The starting design was a 91-residue minibinder that sat against a largely helical face of the ribonuclease VapC from Halobacteria.

Target sequence: MKVFVDSNVFVASVTDEPPRGDVATALLNRDFEFCTSILNLMEIRSVLTKKKRTEQSEVEDVLEDIYGTIDIYAPEISDQISAYSIQRDSLLYTMDCVLLALADDIEATLVTFDGELLDNGAVSPDELLEQA

Starting binder sequence: MEKYAILALLRILYNRKQFPGVKEPSDITPEFVAKLSDEELRSSGYGSARLINSPKISEERKAFFRALYERAREEMRRRGIDESPLPDVPQ

This is the structural model for those sequences.
């Protein structure tokens, strides 16, 4: 099963964020085919440096390690057109629409803690852990 | 037992934040790996092997994970943990 990991799952695991950190780590330790996007890596950089105040040299190591471990996708023009249509039907924020479109394009299950994405076809880490 | 590499990587980076002196291969000491749980140790061995084998990781970063891999295997032997599940790593 291909699993597209949203930024907040990586951040929760890396920072050991209570109460979500343990479940994020448990998910990432499962035998799924993980992937994410270059946009998610950019968001992780922003969150870790700006909100968590992690030294950027450590953040760049985290990003290199993620990049080296799993597949990283970038939205193509067709994904952006799909996201435009998703926004019309859902009124989700732009990034959420892009992630849904991209995950669908690559036939991956989007995993996230974000409630709006969960309402729109994504799954929670807990839900995926129950399936396995 | 889950053996997938991403957790091992994230736990090493988390442990580095708790032990901020761990940034270079020489910082992967017997004392550092001795503090890891059995699960963390197995994950560190598997995850470091995955990163060493990755074509996307710089040689400098691979050197860090080679050090972790060797120390993790030494500690696994000391604890009597089976090393046979770990992937082979190239020189």

All structures and outcomes described here were predicted by computation, and none was tested experimentally.

Near the binder's amino terminus, Ile6 lay against a mostly nonpolar target patch of Leu28, Phe34 and Thr69. The binder's first helix laid Leu9, Leu13 and Tyr14 against target Asp65, Val62 and Asp16, respectively. Further along, binder residues from Arg50 to Ser58 gripped the end of the target helix bearing Glu64 and Gly68, while binder Arg61 formed salt bridges with Asp61 and Asp65 on that helix. Each new design was made from the best one so far, called the parent.

The first replacement was Glu2 to Ala, at a loop residue that only grazed target Asp31. The modelled interaction was essentially unchanged, and the parent was kept. Ala2 made no lasting contact, so the glancing touch had probably contributed little.

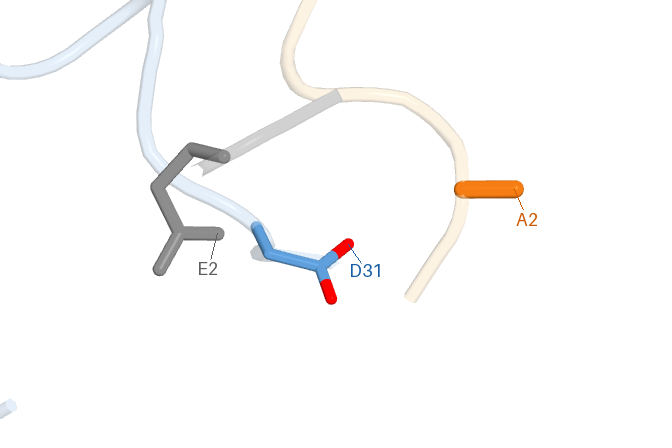
Glu2 to Ala near target Asp31, with the old side chain in gray, the new one in orange and target residues in blue. These views use one predicted model apiece and draw its polar contacts as dashes; only those that persist from model to model count as bonds in the text.

Ala5 to Gly removed the methyl group from a loop residue with no stable hold on the target. The predicted effect was neutral, and the replacement was not adopted. Gly5 brushed target Leu28 and Asn29 in a shifted pose. Binder Leu7 took over from Ile6 against target Leu28, and gains and losses apparently balanced.

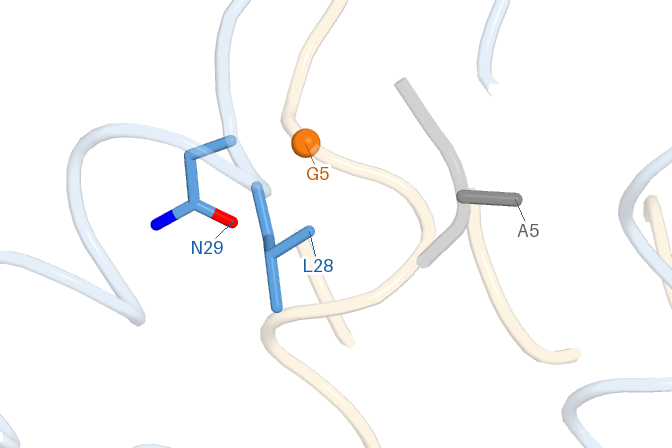
Ala5 to Gly beside target Leu28 and Asn29.

The next design combined Ile6 to Leu, Tyr14 to Lys and Lys56 to Trp. Ile6 had covered the nonpolar patch, Tyr14 had hydrogen-bonded to target Asp16, and Lys56 had bonded to the backbone of target Tyr67 and Ile70. The calculation disfavored the combination and could not place the binder reliably. Tryptophan may have been unable to reproduce lysine's backbone bonds, but any of the three replacements could have been responsible.

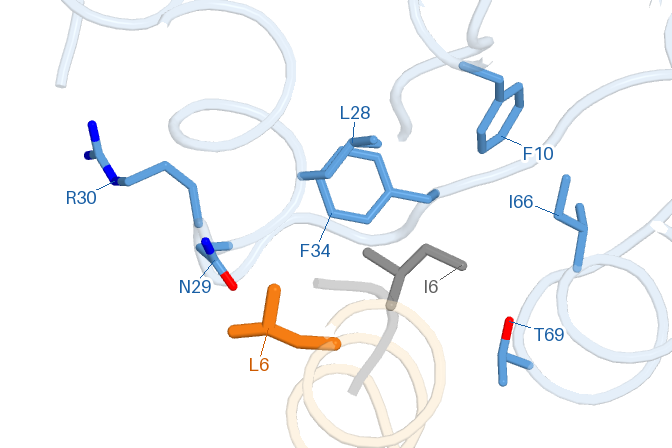
Ile6 to Leu among target residues including Leu28, Phe34 and Thr69.

Leu10 to Ile, Val33 to Leu and Arg50 to Lys were tried together. Leu10 had lightly touched target Ser13, Val14 and Leu28, Val33 had no regular partner, and Arg50 had bonded to the backbone of target Thr69. The modelled interaction stayed about level, so the parent remained. In a shifted pose, Ile10 rested on target Asp65 and Ile66, while Leu33 and Lys50 held nothing. The new packing may have offset the lost bond.

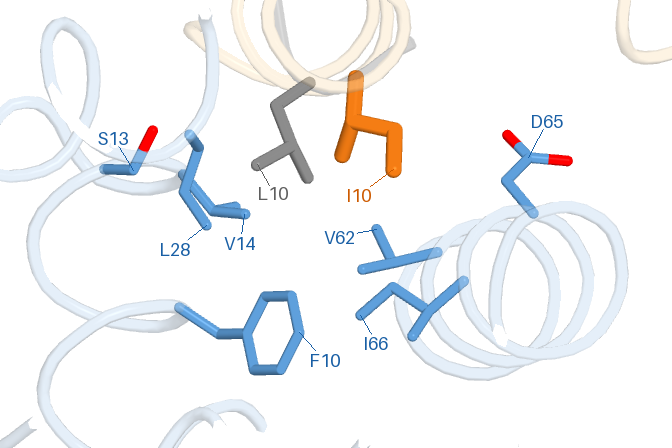
Leu10 to Ile with target residues including Val14, Leu28, Asp65 and Ile66.

Leu51 to Ile altered a residue of the binder's third helix that lay on target Gly68. The predicted effect was negative, and no dependable pose emerged. Glycine has no side chain and lets a partner approach the backbone closely, so moving the branch point of the binder's side chain may have spoiled a close fit.

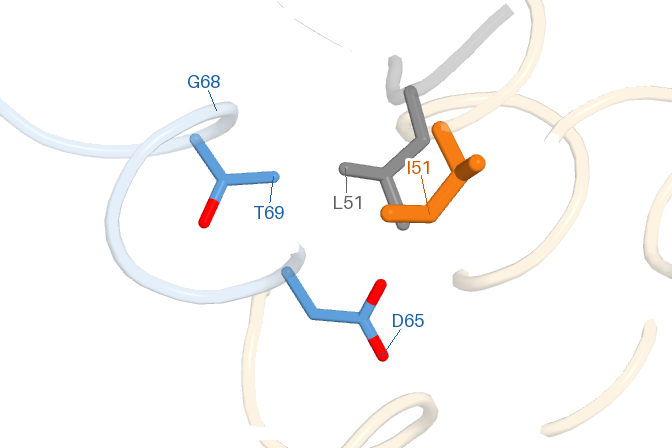
Leu51 to Ile opposite target Asp65, Gly68 and Thr69.

Another design carried Ala5 to Asp, Ile57 to Leu and Glu70 to Asp. Of the old residues, only Ile57 had consistently touched the target, at Glu64 and Gly68. The modelled interaction got weaker, and the binder's position became uncertain. Reshaping residue 57 or adding negative charge near an acidic target could have been the cause.

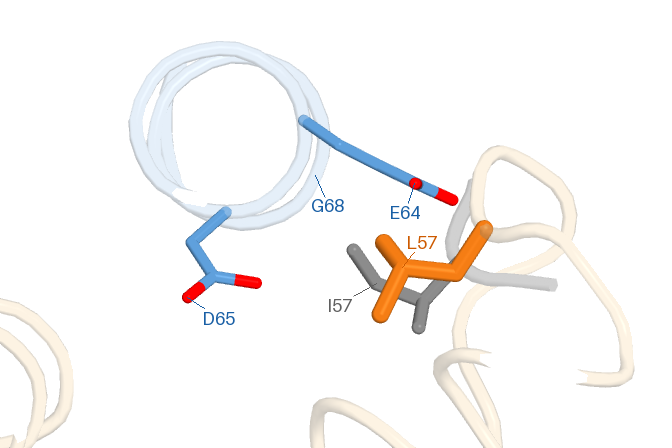
Ile57 to Leu beside target Glu64, Asp65 and Gly68.

Lys3 to Ala, Ile6 to Val and Arg61 to Gln followed. Lys3 had skimmed target Asn29, Ile6 had occupied the nonpolar patch, and Arg61 had paired with target Asp61 and Asp65. This design was disfavored by the calculation, which found no trustworthy arrangement for it. Neutral glutamine cannot form salt bridges, a plausible explanation, although that replacement was never tested alone.

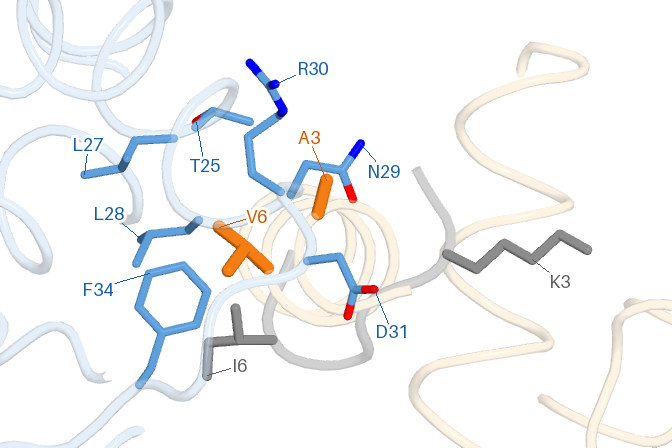
Ile6 to Val and Lys3 to Ala, laid onto the parent's pose near target Leu28, Asn29 and Phe34.

Ser58 to His changed a loop residue that hydrogen-bonded to target Glu64 through both its backbone and its hydroxyl. The replacement was computed to be unfavorable. With no well-defined pose, the reason could only be inferred: a small serine lets a carboxylate reach both donors at once, and a bulky ring probably would not.

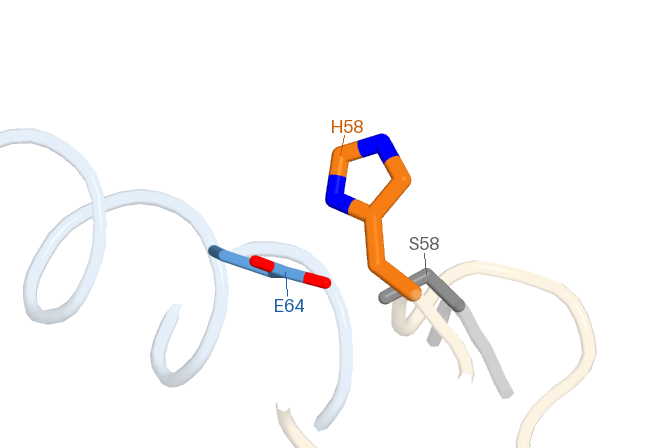
Ser58 to His next to target Glu64.

Tyr4 to Ile, Ile6 to Met and Ile57 to Lys were then combined. Tyr4 had made no persistent contact, whereas Ile6 had lain on the nonpolar patch and Ile57 on target Glu64 and Gly68. The modelled interaction weakened, leaving the placement in doubt. Two compact packing residues had become long and flexible, which may have loosened both sites, but the separate effects were unknown.

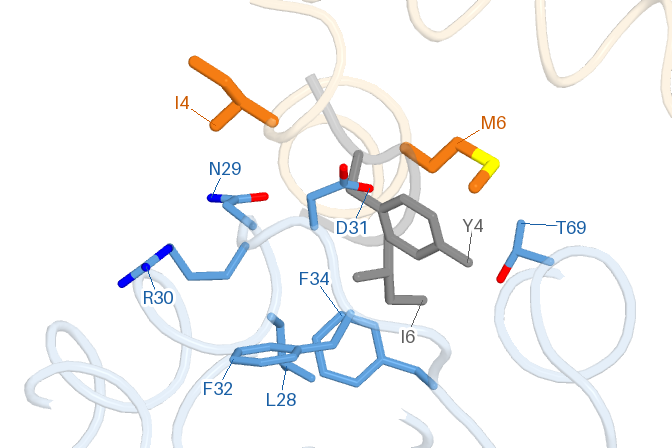
Ile6 to Met and Tyr4 to Ile near target Leu28, Asp31, Phe34 and Thr69.

A further design joined Arg11 to His, Tyr14 to Glu and Leu51 to Asn. Arg11 had lacked a fixed partner, Tyr14 had bonded to target Asp16, and Leu51 had covered target Gly68. The predicted effect was negative, and the binder could not be positioned with confidence. Glu14 may have been repelled by the target's acids, and polar Asn51 may have fitted poorly where even isoleucine had been disfavored.

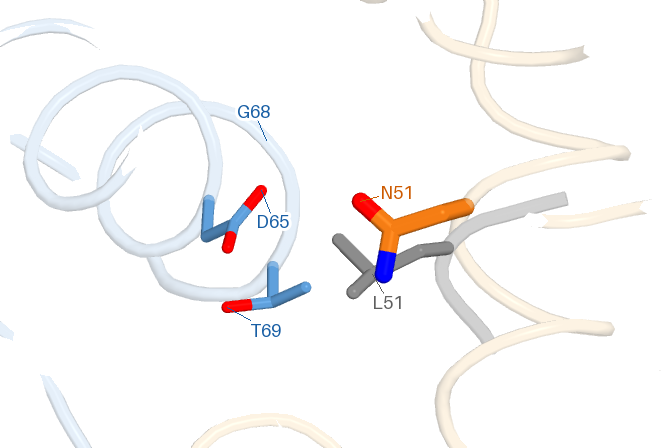
Leu51 to Asn opposite target Asp65, Gly68 and Thr69.

With the starting design still the parent, Ile6 to Pro, Ala8 to Gly and Leu9 to Phe were made around the start of the first helix. Ile6 had sat on the nonpolar patch, Ala8 had no settled contact, and Leu9 had leaned on target Asp65. The modelled interaction became much stronger, and this design became the parent.

In the shifted pose, Pro6 only skirted the patch, while binder Leu7 gained packing against target Phe10 and Leu28. Gly8 lightly met target Leu28 and Asn29, and Phe9 stayed on target Asp65. Proline may have stiffened the loop, glycine may have allowed a closer approach, and phenylalanine offered a broader packing face. This comparison could not divide the credit.

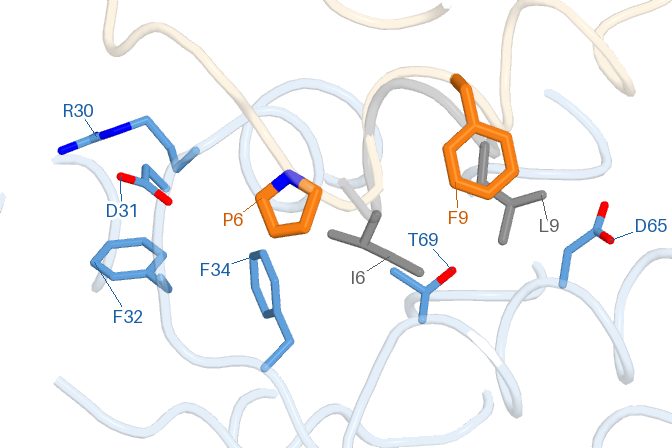
Ile6 to Pro and Leu9 to Phe with target residues including Phe34, Asp65 and Thr69.

In the new parent, Glu2 had no sustained contact with the target, and the next replacement was Glu2 to Ser. It was favored by the calculation and carried forward. Ser2 also stayed free, but binder Tyr4 now bonded to the backbone of target Asn29 and lay on target Asp31, and binder Leu7 formed a main-chain hydrogen bond with target Leu28. Removing a negative charge near Asp31 may have let the loop settle. Alanine had removed the same charge without benefit, however, so the gain presumably depended on the new pose or on serine itself.

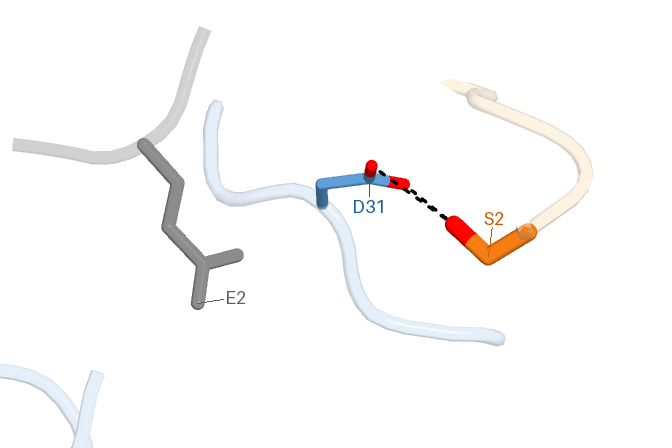
Glu2 to Ser near target Asp31.

Leu7 to Phe enlarged the residue now nestled among target Phe10, Leu28, Thr69 and Ile70. The predicted effect was strongly negative. The ring kept those neighbors and also reached target Phe34 and Ile66, but the main-chain bond to Leu28 disappeared, as did the bonds from binder Tyr4 and Gly8 to target Asn29. The extra bulk probably pushed the loop out of its hydrogen-bonding position.

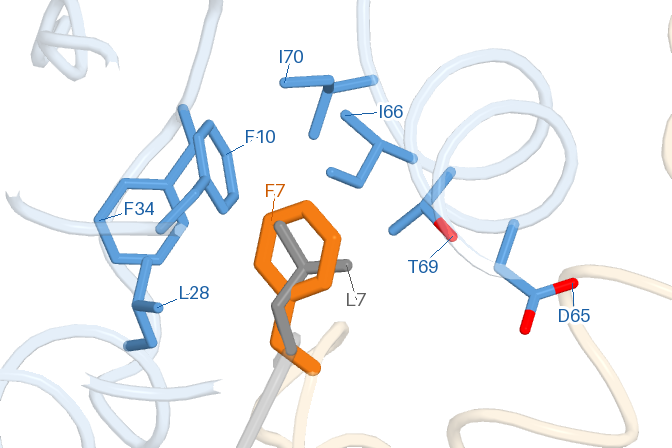
Leu7 to Phe among target residues including Phe10, Leu28, Phe34 and Ile66.

Phe9 to Gln put a polar amide in place of the ring lying on target Asp65. The modelled interaction got much weaker, and no reliable pose remained. The position seemed to need a nonpolar surface, even though its partner was an acidic residue.

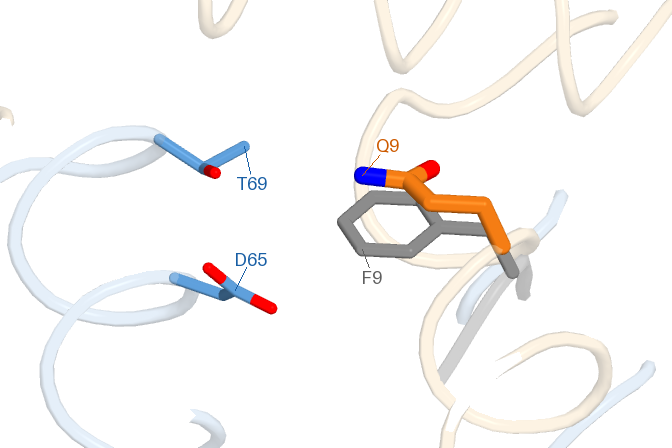
Phe9 to Gln beside target Asp65 and Thr69.

Asn15 to His, Lys17 to Gln and Ser43 to Met came next. In the parent, Asn15 had bonded to the backbone of target Ser13, Val14 and Asp16, Lys17 had bonded to that of target Thr15, and Ser43 had just reached target Asn29. The calculation heavily disfavored this design. The pose moved, and His15 and Gln17 both lost hold of the target, while Met43 remained marginal. Loss of the backbone bonds was the likeliest cause, though no replacement was isolated.

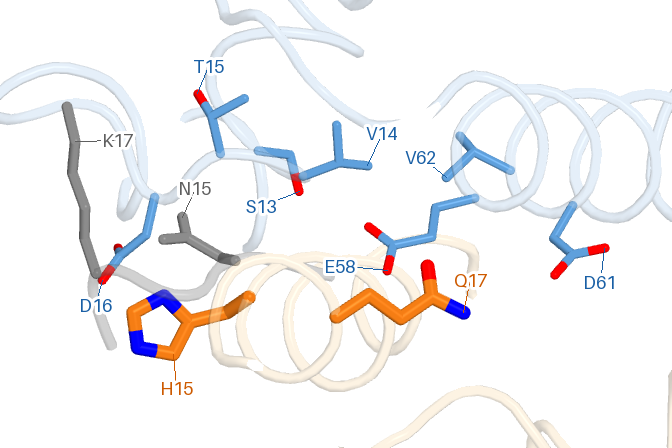
Asn15 to His and Lys17 to Gln near target Ser13, Val14, Thr15 and Asp16.

Phe9 to Tyr added a hydroxyl to the ring on target Asp65. This was computed to be highly unfavorable. Tyr9 kept the packing and gained hydrogen bonds to target Thr69 and the Asp65 backbone, but binder Tyr4 and Leu7 lost their bonds to the target backbone. Satisfying the hydroxyl apparently disturbed the neighboring loop. As with glutamine, a polar group seemed ill suited here.

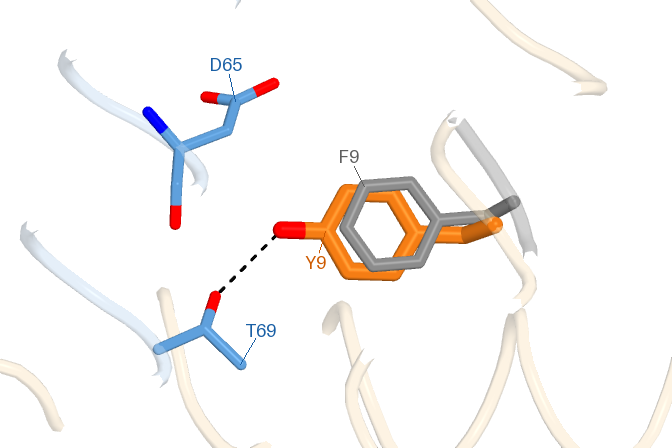
Phe9 to Tyr beside target Asp65 and Thr69.

Leu13 to Lys placed a positive charge on a first-helix residue that by now made only slight contact with target Asp65. The modelled interaction weakened sharply. Lys13 formed a salt bridge with Asp65, but binder Leu10 came off target Phe10, binder Tyr14 came off target Val14, and binder Asn15 lost its bond to target Ser13. The new charge pair may have drawn the helix away from more valuable contacts.

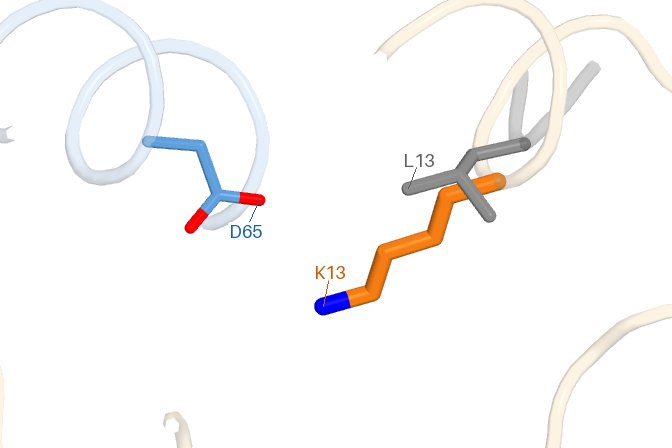
Leu13 to Lys next to target Asp65.

The best design overall carried Glu2 to Ser, Ile6 to Pro, Ala8 to Gly and Leu9 to Phe. Its interface was predicted with confidence, and its modelled interaction was much stronger than that of the starting design.

Final binder sequence: MSKYAPLGFLRILYNRKQFPGVKEPSDITPEFVAKLSDEELRSSGYGSARLINSPKISEERKAFFRALYERAREEMRRRGIDESPLPDVPQ

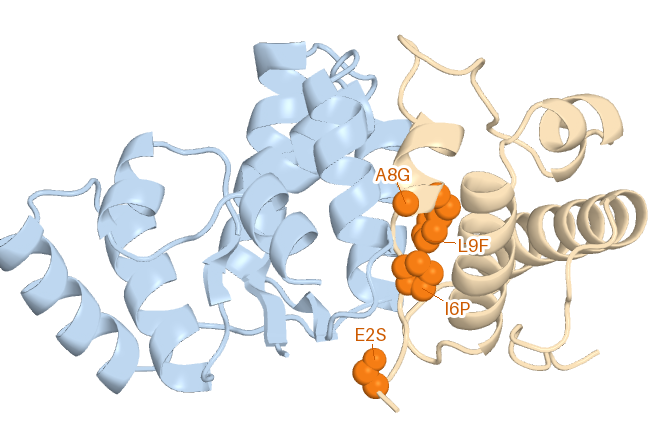
The final complex, with the target in pale blue, the binder in pale orange and side chains that differ from the start as orange spheres.

For this target, the predictions favored a binder that combined closely fitted nonpolar side chains with hydrogen bonds to exposed target backbone. Near the amino terminus, that meant leucine at binder position 7 against target Phe10 and Leu28, phenylalanine at 9 over target Asp65, and leucine rather than lysine at 13. These were favored alongside Ser2, Pro6 and Gly8, with binder Tyr4, Leu7 and Gly8 bonding to target Leu28 and Asn29. Binder Leu10 and Tyr14 extended the packing, and polar Asn15 and Lys17 held the target backbone from Ser13 to Asp16.

Around the target helix bearing Gly68, the calculation preferred leucine at binder position 51 and a small, hydrogen-bonding serine at 58. It also supported keeping Lys56, Ile57 and the salt-bridging Arg61, although these were changed only in combinations. The predictions argued against extra bulk at 7 or 58, altered branching at 51, and polar groups at 9 or 13. An added contact or salt bridge did not help when the surrounding backbone hydrogen bonds were lost with it.